The target is a glutamine amidotransferase type-2 domain-containing protein from Pseudomonas.

Target sequence: MCGITAYIANNPPGGDTMNHYQQLIADEILSVRGQKDYCLQVLSAGGLQSWESKEYSDLVEEYDQKLKGLNERLPAAG

Starting antibody Fv, numbered sequentially along each chain: VH: QVQLVQSGAEVKKPGASVKVSCKAFGYTNIHEFIHWVRQAPGQGLEWVGWIHPAHGGTNYAQKFQGRVTMTRDTSISTAYMELSRLRSDDTAVYYCARDSQPGAGMAIWGQGTMVTVSS VL: DIQMTQSPSSVSASVGDRVTIACRASESVSNFVNWYQQRPGKAPQLLIYAASNLQSGVPSRFSGSGSGTDFTLTINSLQPEDFATYYCQQQDSPPLTFGGGTKLEIK

Folding the sequences together gives this model.
């Protein structure tokens, strides 16, 4: 159940495998950024006990590593 | 609103294992811990442990270490607790619970699953 | 492990009374104490989190206070639905631990 119908209409077959793959990676980057941003918002609000605060900060680091890996799979786009 | 629905009652013999499920309905956040808490008949509340849905990391109370395994499947919003080598004093209602926001206690509870261990 | 000691273990009171339940931690838990109400045959319900914050939907007759090792739940002007068992719970550090409970009975 993806929006593939618009894809077919706008991206003729044969030439778009890398562009489609790149779009899937870009979508994952946006998703992971969203998760990271949530964790940062929780940390900035404060008030957590140390084990929970550490949990969110460890997740931010994990999401940063995941974003680095995903960005490396995109061609030199910047 | 979020609702937690647990699997049905279980009757087990000593030495067996039980696996209880806890399915969330409504909006959930993978950064919110899922806790398991039990209550033997006529007794107080006892924390069994937690699982973090984002990465699957767990923390168990020492008395259950080595006998309990908590897992989750985020694609179906379901957490599981498996308790092995059951004995009669494991007879209890087992609850799953989660917070509704970081730093706030266990705000949302399942209905409980009665596990009876008898010979 | 942090032990949470509740007192009293039971209390008899009348509708309209004020009741105070105490909870003591074996070491400092800052303000990371939660309070739960459990009616017979039901799952617990969160009343107070972080010592003094009233959970959404909980009547204002409930209040909490304390920090460090000594915590109090107060119920002003008891109602019939308040006759239940109450638990404190520390969230400062795992393992998370509950108090032994306080059964509030009708006099």
């Amino acid at each position: 159940m993806c929006g593939i119908t618009a894809y077919i209409a706008n991206n003729p077959p044969g030439g778009d495998t890398m562009n489609h793959y790149q779009q899937l990676i870009a979508d994952e980057i946006l998703s992971v950024r969203g998760q990271k941003d949530y964790c940062l918002q929780v940390l900035s609000a404060g008030g957590l006990q140390s084990w929970e605060s550490k949990e969110y900060s460890d997740l931010v680091e994990e999401y940063d590593q995941k974003l680095k890996g995903l960005n490396e799979r995109l061609p030199a786009a910047g | 609103q979020v609702q937690l629905v647990q699997s049905g009652a279980e009757v087990k013999k000593p030495g067996a294992s039980v696996k209880v499920s806890c399915k969330a309905f409504g909006y959930t956040n993978i950064h919110e811990f899922i806790h398991w808490v039990r209550q033997a008949p006529g007794q107080g509340l006892e924390w069994v442990g937690w699982i973090h849905p984002a990465h699957g990391g767990t923390n168990y109370a020492q008395k259950f270490q080595g006998r309990v395994t908590m897992t989750r499947d985020t694609s179906i919003s379901t957490a599981y607790m498996e308790l092995s080598r059951l004995r009669s004093d494991d007879t209890a209602v087992y609850y799953c619970a989660r917070d509704s926001q970081p730093g706030a206690g266990m705000a949302i509870w399942g209905q409980g699953t009665m596990v009876t261990v008898s010979s | 492990d942090i032990q949470m000691t509740q007192s009293p273990s039971s209390v008899s009171a009348s509708v309209g009374d004020r009741v105070t339940i105490a909870c003591r931690a074996s070491e400092s838990v800052s303000n990371f104490v939660n309070w739960y109400q459990q009616r017979p045959g039901k799952a617990p319900q969160l009343l107070i989190y972080a010592a003094s914050n009233l959970q959404s939907g909980v009547p204002s007759r409930f209040s909490g206070s304390g920090s460090g090792t000594d915590f109090t739940l107060t119920i002003n002007s008891l109602q019939p639905e308040d006759f239940a068992t109450y638990y404190c719970q520390q969230q400062d550090s795992p393992p998370l631990t509950f108090g032994g409970g306080t059964k509030l009975e009708i006099k």

All structures and binding outcomes here are computed predictions, not measured results.

The first variant is heavy G57R, at a CDR-H2 glycine that has no steady contact with the target. It is favored by the calculation and becomes the parent sequence, on which further mutations are made. The arginine forms a salt bridge with target E62, so the gain probably comes from reaching an acidic helix surface that glycine leaves unused.

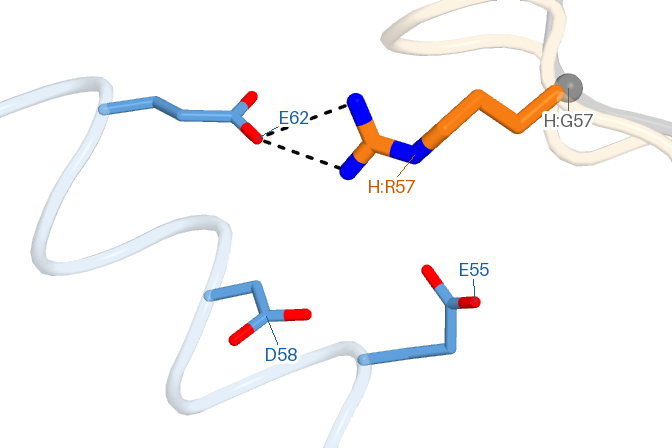
Heavy G57R near target E55, D58 and E62, with the old side chain in gray, the new one in orange and target residues in blue. Dashes in these pictures mark polar contacts in a single prediction; the text counts only contacts that most of the models share.

Heavy R57K replaces that arginine, paired with target E62, with lysine. The modelled interaction gets weaker, and arginine stays. Lysine still bridges to target E62, so charge alone does not explain the difference. Arginine's broad guanidinium group may offer better reach and hydrogen-bond geometry.

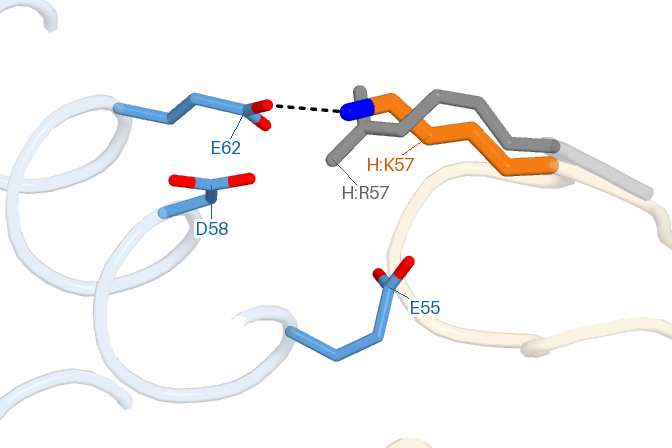
Heavy R57K with target E55, D58 and E62.

In CDR-H1, heavy H31W changes a histidine that nestles among target Q35, Y38, C39 and Y56, with a hydrogen bond to target Y63 and a backbone hydrogen bond to target Y56. The variant is strongly disfavored by the calculation and is dropped. No reliable bound arrangement emerges, so its contacts are unknown. Tryptophan is plausibly too large for such a closely surrounded site.

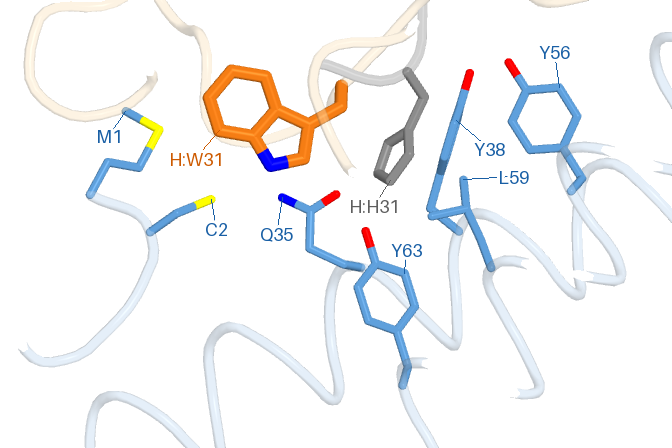
Heavy H31W among target Q35, Y38, Y56, L59 and Y63.

Heavy A54M lengthens a CDR-H2 residue that only grazes target L59 and Y63. The modelled interaction is about as strong as before, and the parent sequence keeps alanine. Methionine rests against target L59, while heavy H55 loses its contact there and other nearby contacts shift. The larger side chain seems to redistribute packing without a net benefit.

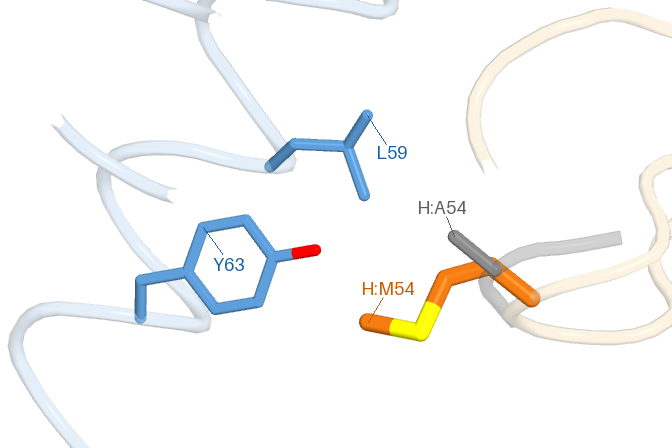
Heavy A54M beside target L59 and Y63.

Light S93G removes a CDR-L3 side chain at the fringe of target W51. The modelled interface deteriorates, so serine is retained. Glycine has the same marginal contact, but heavy F33 loses the packing against target E52 that it gained alongside heavy G57R. A more flexible loop may hold its neighbors less well around the target tryptophan.

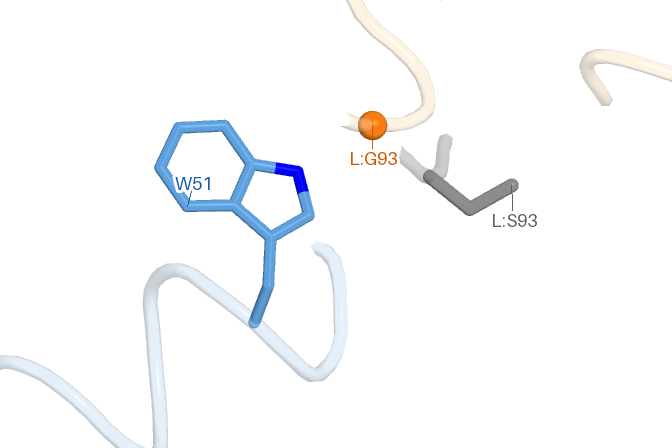
Light S93G next to target W51.

Light S93D puts a negative charge on the same serine position beside target W51. The calculation shows no real preference, and the mutation is not carried forward. Aspartate also just brushes the tryptophan, while heavy P102 gains contact with target L48. Together with the glycine result, this suggests that backbone behavior matters more here than a particular side-chain contact.

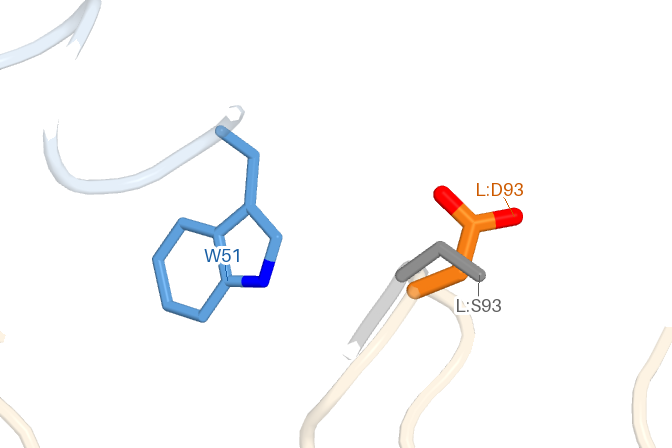
Light S93D next to target W51.

Light D92N neutralizes the adjacent CDR-L3 residue, which makes a backbone hydrogen bond with target W51. The modelled interface is essentially unchanged, and aspartate remains. Asparagine preserves the bond, as expected if it does not depend on side-chain charge.

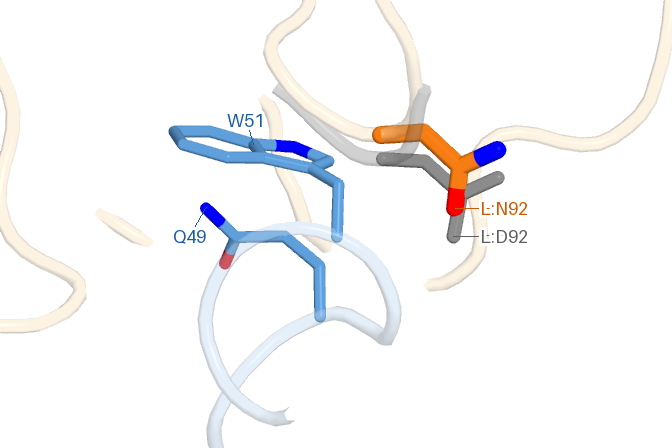
Light D92N with target Q49 and W51.

Heavy H55S shrinks a CDR-H2 histidine that hydrogen-bonds to target E55 and lies against target L59. The modelled interaction gets stronger, and the mutation joins the parent sequence. Serine itself only skims target E55, L59 and E62, but heavy W50 now meets target E55 and light L96 meets target W51. Removing the ring may let the surrounding residues settle closer, outweighing the direct contacts lost.

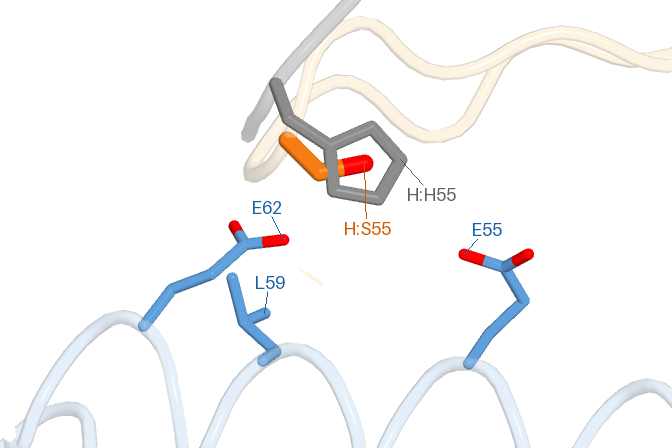
Heavy H55S near target E55, L59 and E62.

The next variant combines heavy R57Y with light Q91H. The arginine by now lies along target E55 and forms salt bridges with target E55 and E62, while the CDR-L3 glutamine has a backbone hydrogen bond to target W51. The calculation strongly disfavors the pair, and neither is kept. The complex cannot be modelled with confidence. Lost charge pairing or crowding near target W51 could be responsible, but the effects cannot be separated.

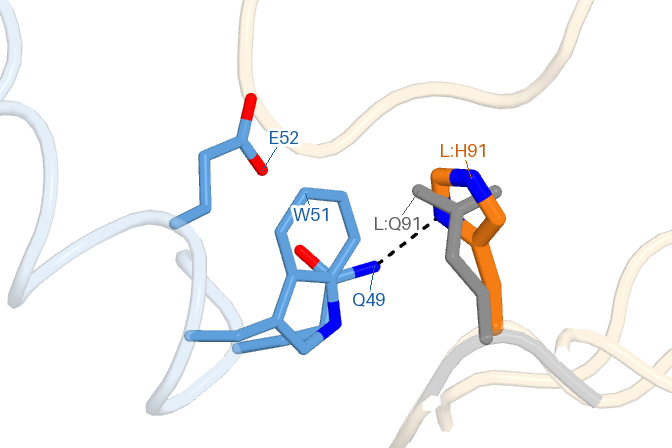
Light Q91H with target Q49, W51 and E52.

Heavy R57K returns, this time with light D92Y. In the parent sequence, the arginine engages target E55 and E62, and the aspartate has only glancing contact with target Q49 and W51. The modelled interaction weakens, and both mutations are set aside. Lysine pairs with target E55 and D58, leaving E62 and coming close to the like charge of target K54. The tyrosine stays peripheral. The earlier lysine variant makes heavy R57K the likelier cause, though light D92Y may contribute.

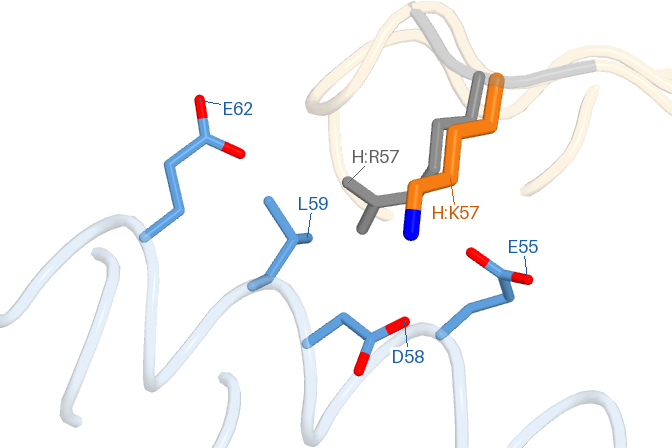
Heavy R57K among target E55, D58, L59 and E62.

Heavy W50M exchanges a CDR-H2 tryptophan that sits against target W51 and E55. The modelled interface fares about the same, so the parent sequence stands. Methionine keeps the contact with target W51, although light L96 loses its own. At target E55, heavy H52 gains packing and heavy S55 a hydrogen bond. A flexible hydrophobic side chain appears sufficient here, perhaps helped by these adjustments.

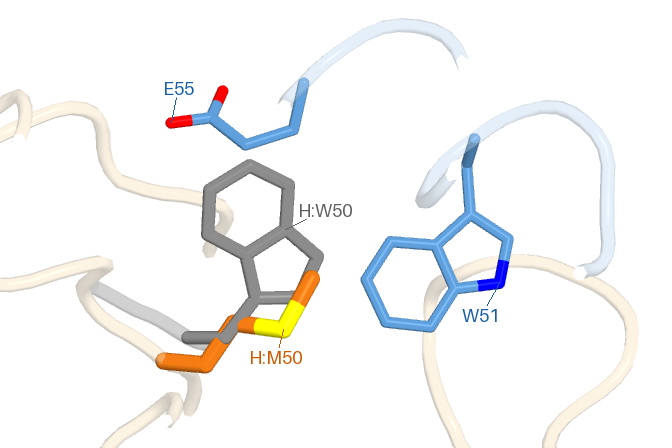
Heavy W50M beside target W51 and E55.

Heavy F33R introduces a charge in CDR-H1, where phenylalanine presses against target W51, E52 and E55. The modelled interface deteriorates sharply, and phenylalanine stays. Arginine still contacts target W51 and forms salt bridges with target E52 and E55. However, heavy R57 loses its bridge to target E55, and light L96 its contact with target W51. The new ion pairs probably fail to repay the cost of burying a charge and losing the ring, so nearby acids do not always call for a basic residue.

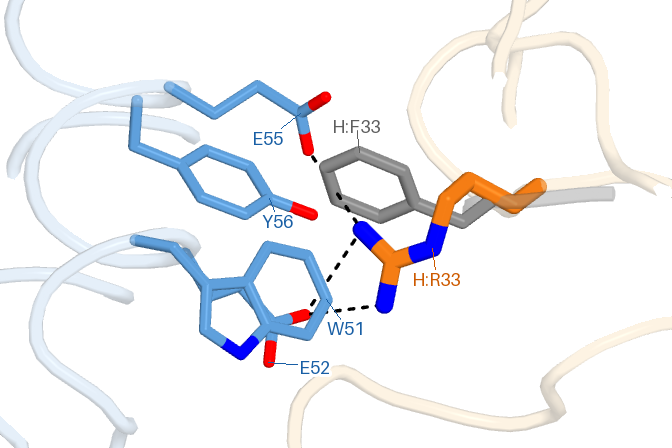
Heavy F33R with target W51, E52, E55 and Y56.

In CDR-H3, heavy P102I replaces a proline tucked against target V42 and Y56. This variant is heavily disfavored by the calculation and is discarded. It yields no dependable placement on the target. Since isoleucine is also hydrophobic, proline's compact shape or its restraint of the loop is likely what matters.

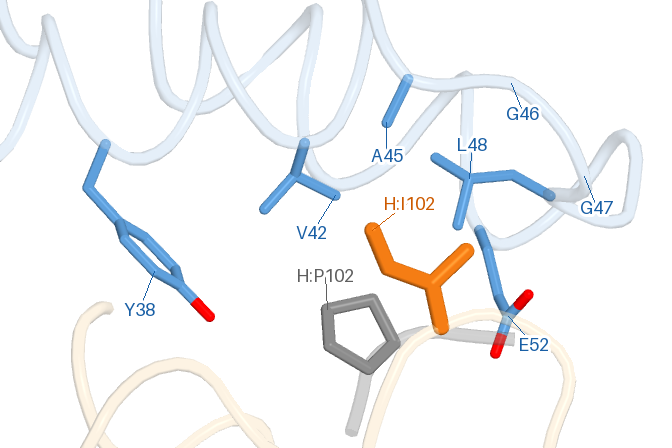
Heavy P102I near target Y38, V42, L48 and E52.

Heavy P102Y puts an aromatic ring in place of the same proline, facing target V42 and Y56. The calculation disfavors it by a wide margin, and proline is retained. Again the binding geometry is too uncertain to read contacts from. Both replacements are larger than proline and free its backbone, so either crowding or a changed loop shape could explain the results.

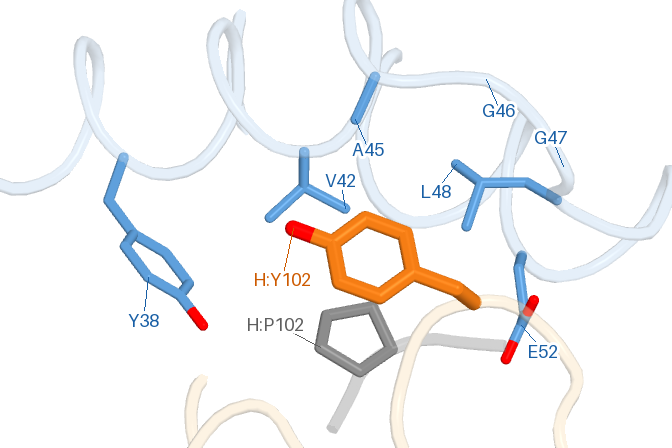
Heavy P102Y near target Y38, V42, L48 and E52.

Heavy H52L is paired with light Q91T. The CDR-H2 histidine leans on target L59, and the CDR-L3 glutamine makes its backbone hydrogen bond with target W51. The modelled interaction gets much stronger, and both mutations enter the parent sequence. Leucine maintains the contact with target L59. Threonine keeps the bond to target W51 and now fits against target Q49, adding backbone and side-chain hydrogen bonds there. Heavy H31 also gains packing against target Y63. Leucine may better match its nonpolar partner, and the short, polar threonine may let its loop approach more closely. Neither is tested alone, so the gain belongs to the pair.

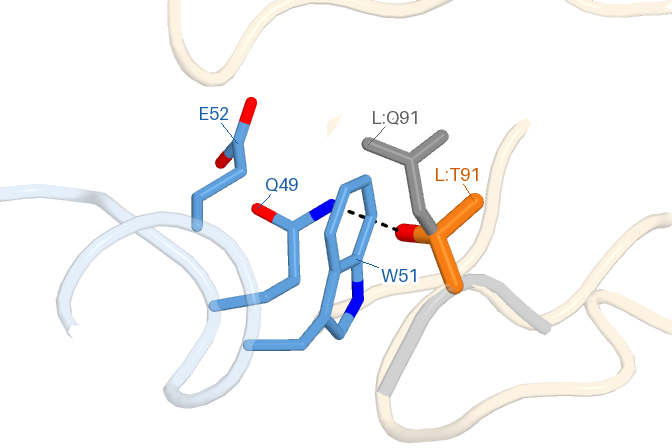
Light Q91T with target Q49, W51 and E52.

Heavy N29F and heavy F33H alter CDR-H1 together. The asparagine touches and hydrogen-bonds to target Y38, and the phenylalanine contacts target W51, E52 and E55. The modelled interface deteriorates, and neither mutation is adopted. Heavy F29 finds no steady partner, while heavy H33 keeps target W51 and E55 but loses E52. Heavy I30 gains contact with target Q35, but packing is lost between heavy H31 and target Y63 and between heavy W50 and target E55. Either the missing hydrogen bond or the smaller, more polar ring could account for the decline.

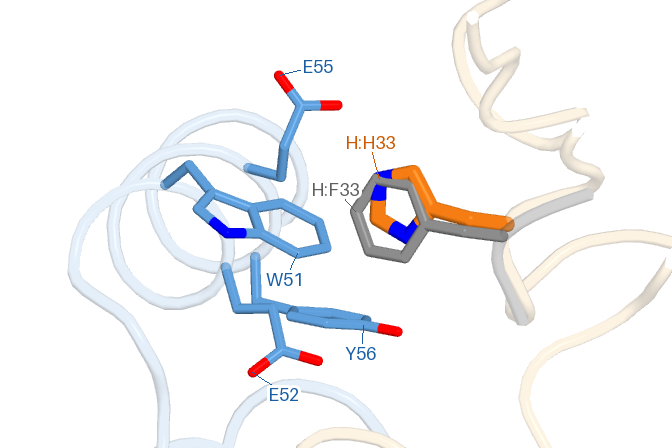
Heavy F33H with target W51, E52, E55 and Y56.

The best design overall carries heavy H52L, H55S and G57R together with light Q91T. The calculation strongly favors it over the starting Fv, and its interface is predicted with confidence.

Final sequence: VH: QVQLVQSGAEVKKPGASVKVSCKAFGYTNIHEFIHWVRQAPGQGLEWVGWILPASGRTNYAQKFQGRVTMTRDTSISTAYMELSRLRSDDTAVYYCARDSQPGAGMAIWGQGTMVTVSS VL: DIQMTQSPSSVSASVGDRVTIACRASESVSNFVNWYQQRPGKAPQLLIYAASNLQSGVPSRFSGSGSGTDFTLTINSLQPEDFATYYCQQTDSPPLTFGGGTKLEIK

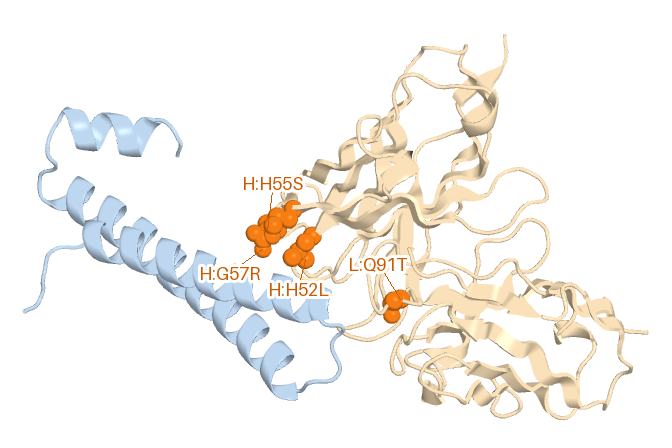
The whole final complex, with the target in pale blue, the binder in pale orange and side chains that differ from the start as orange spheres.

Against this target, the predictions favor close-fitting side chains on the aromatic and nonpolar helix surfaces. Heavy H31 supplies a modest, hydrogen-bonding ring among target Y38, Y56 and Y63, with polar heavy N29 nearby, and heavy P102 supplies a compact, rigid contact with target V42 and Y56. Target W51 is surrounded by hydrophobic residues: heavy F33 and W50 and light P94 and L96. Phenylalanine is preferred at heavy 33, whereas heavy 50 also accepts methionine.

Around this core, the predictions favor arginine at heavy 57 for target E55 and E62, a small residue at heavy 55, and the combination of leucine at heavy 52 against target L59 with threonine at light 91 against target Q49. Methionine at heavy 54, asparagine at light 92 and aspartate at light 93 make little difference. The calculations argue against bulkier residues at heavy 31 or 102, arginine at heavy 33, lysine in place of heavy R57 and glycine at light 93.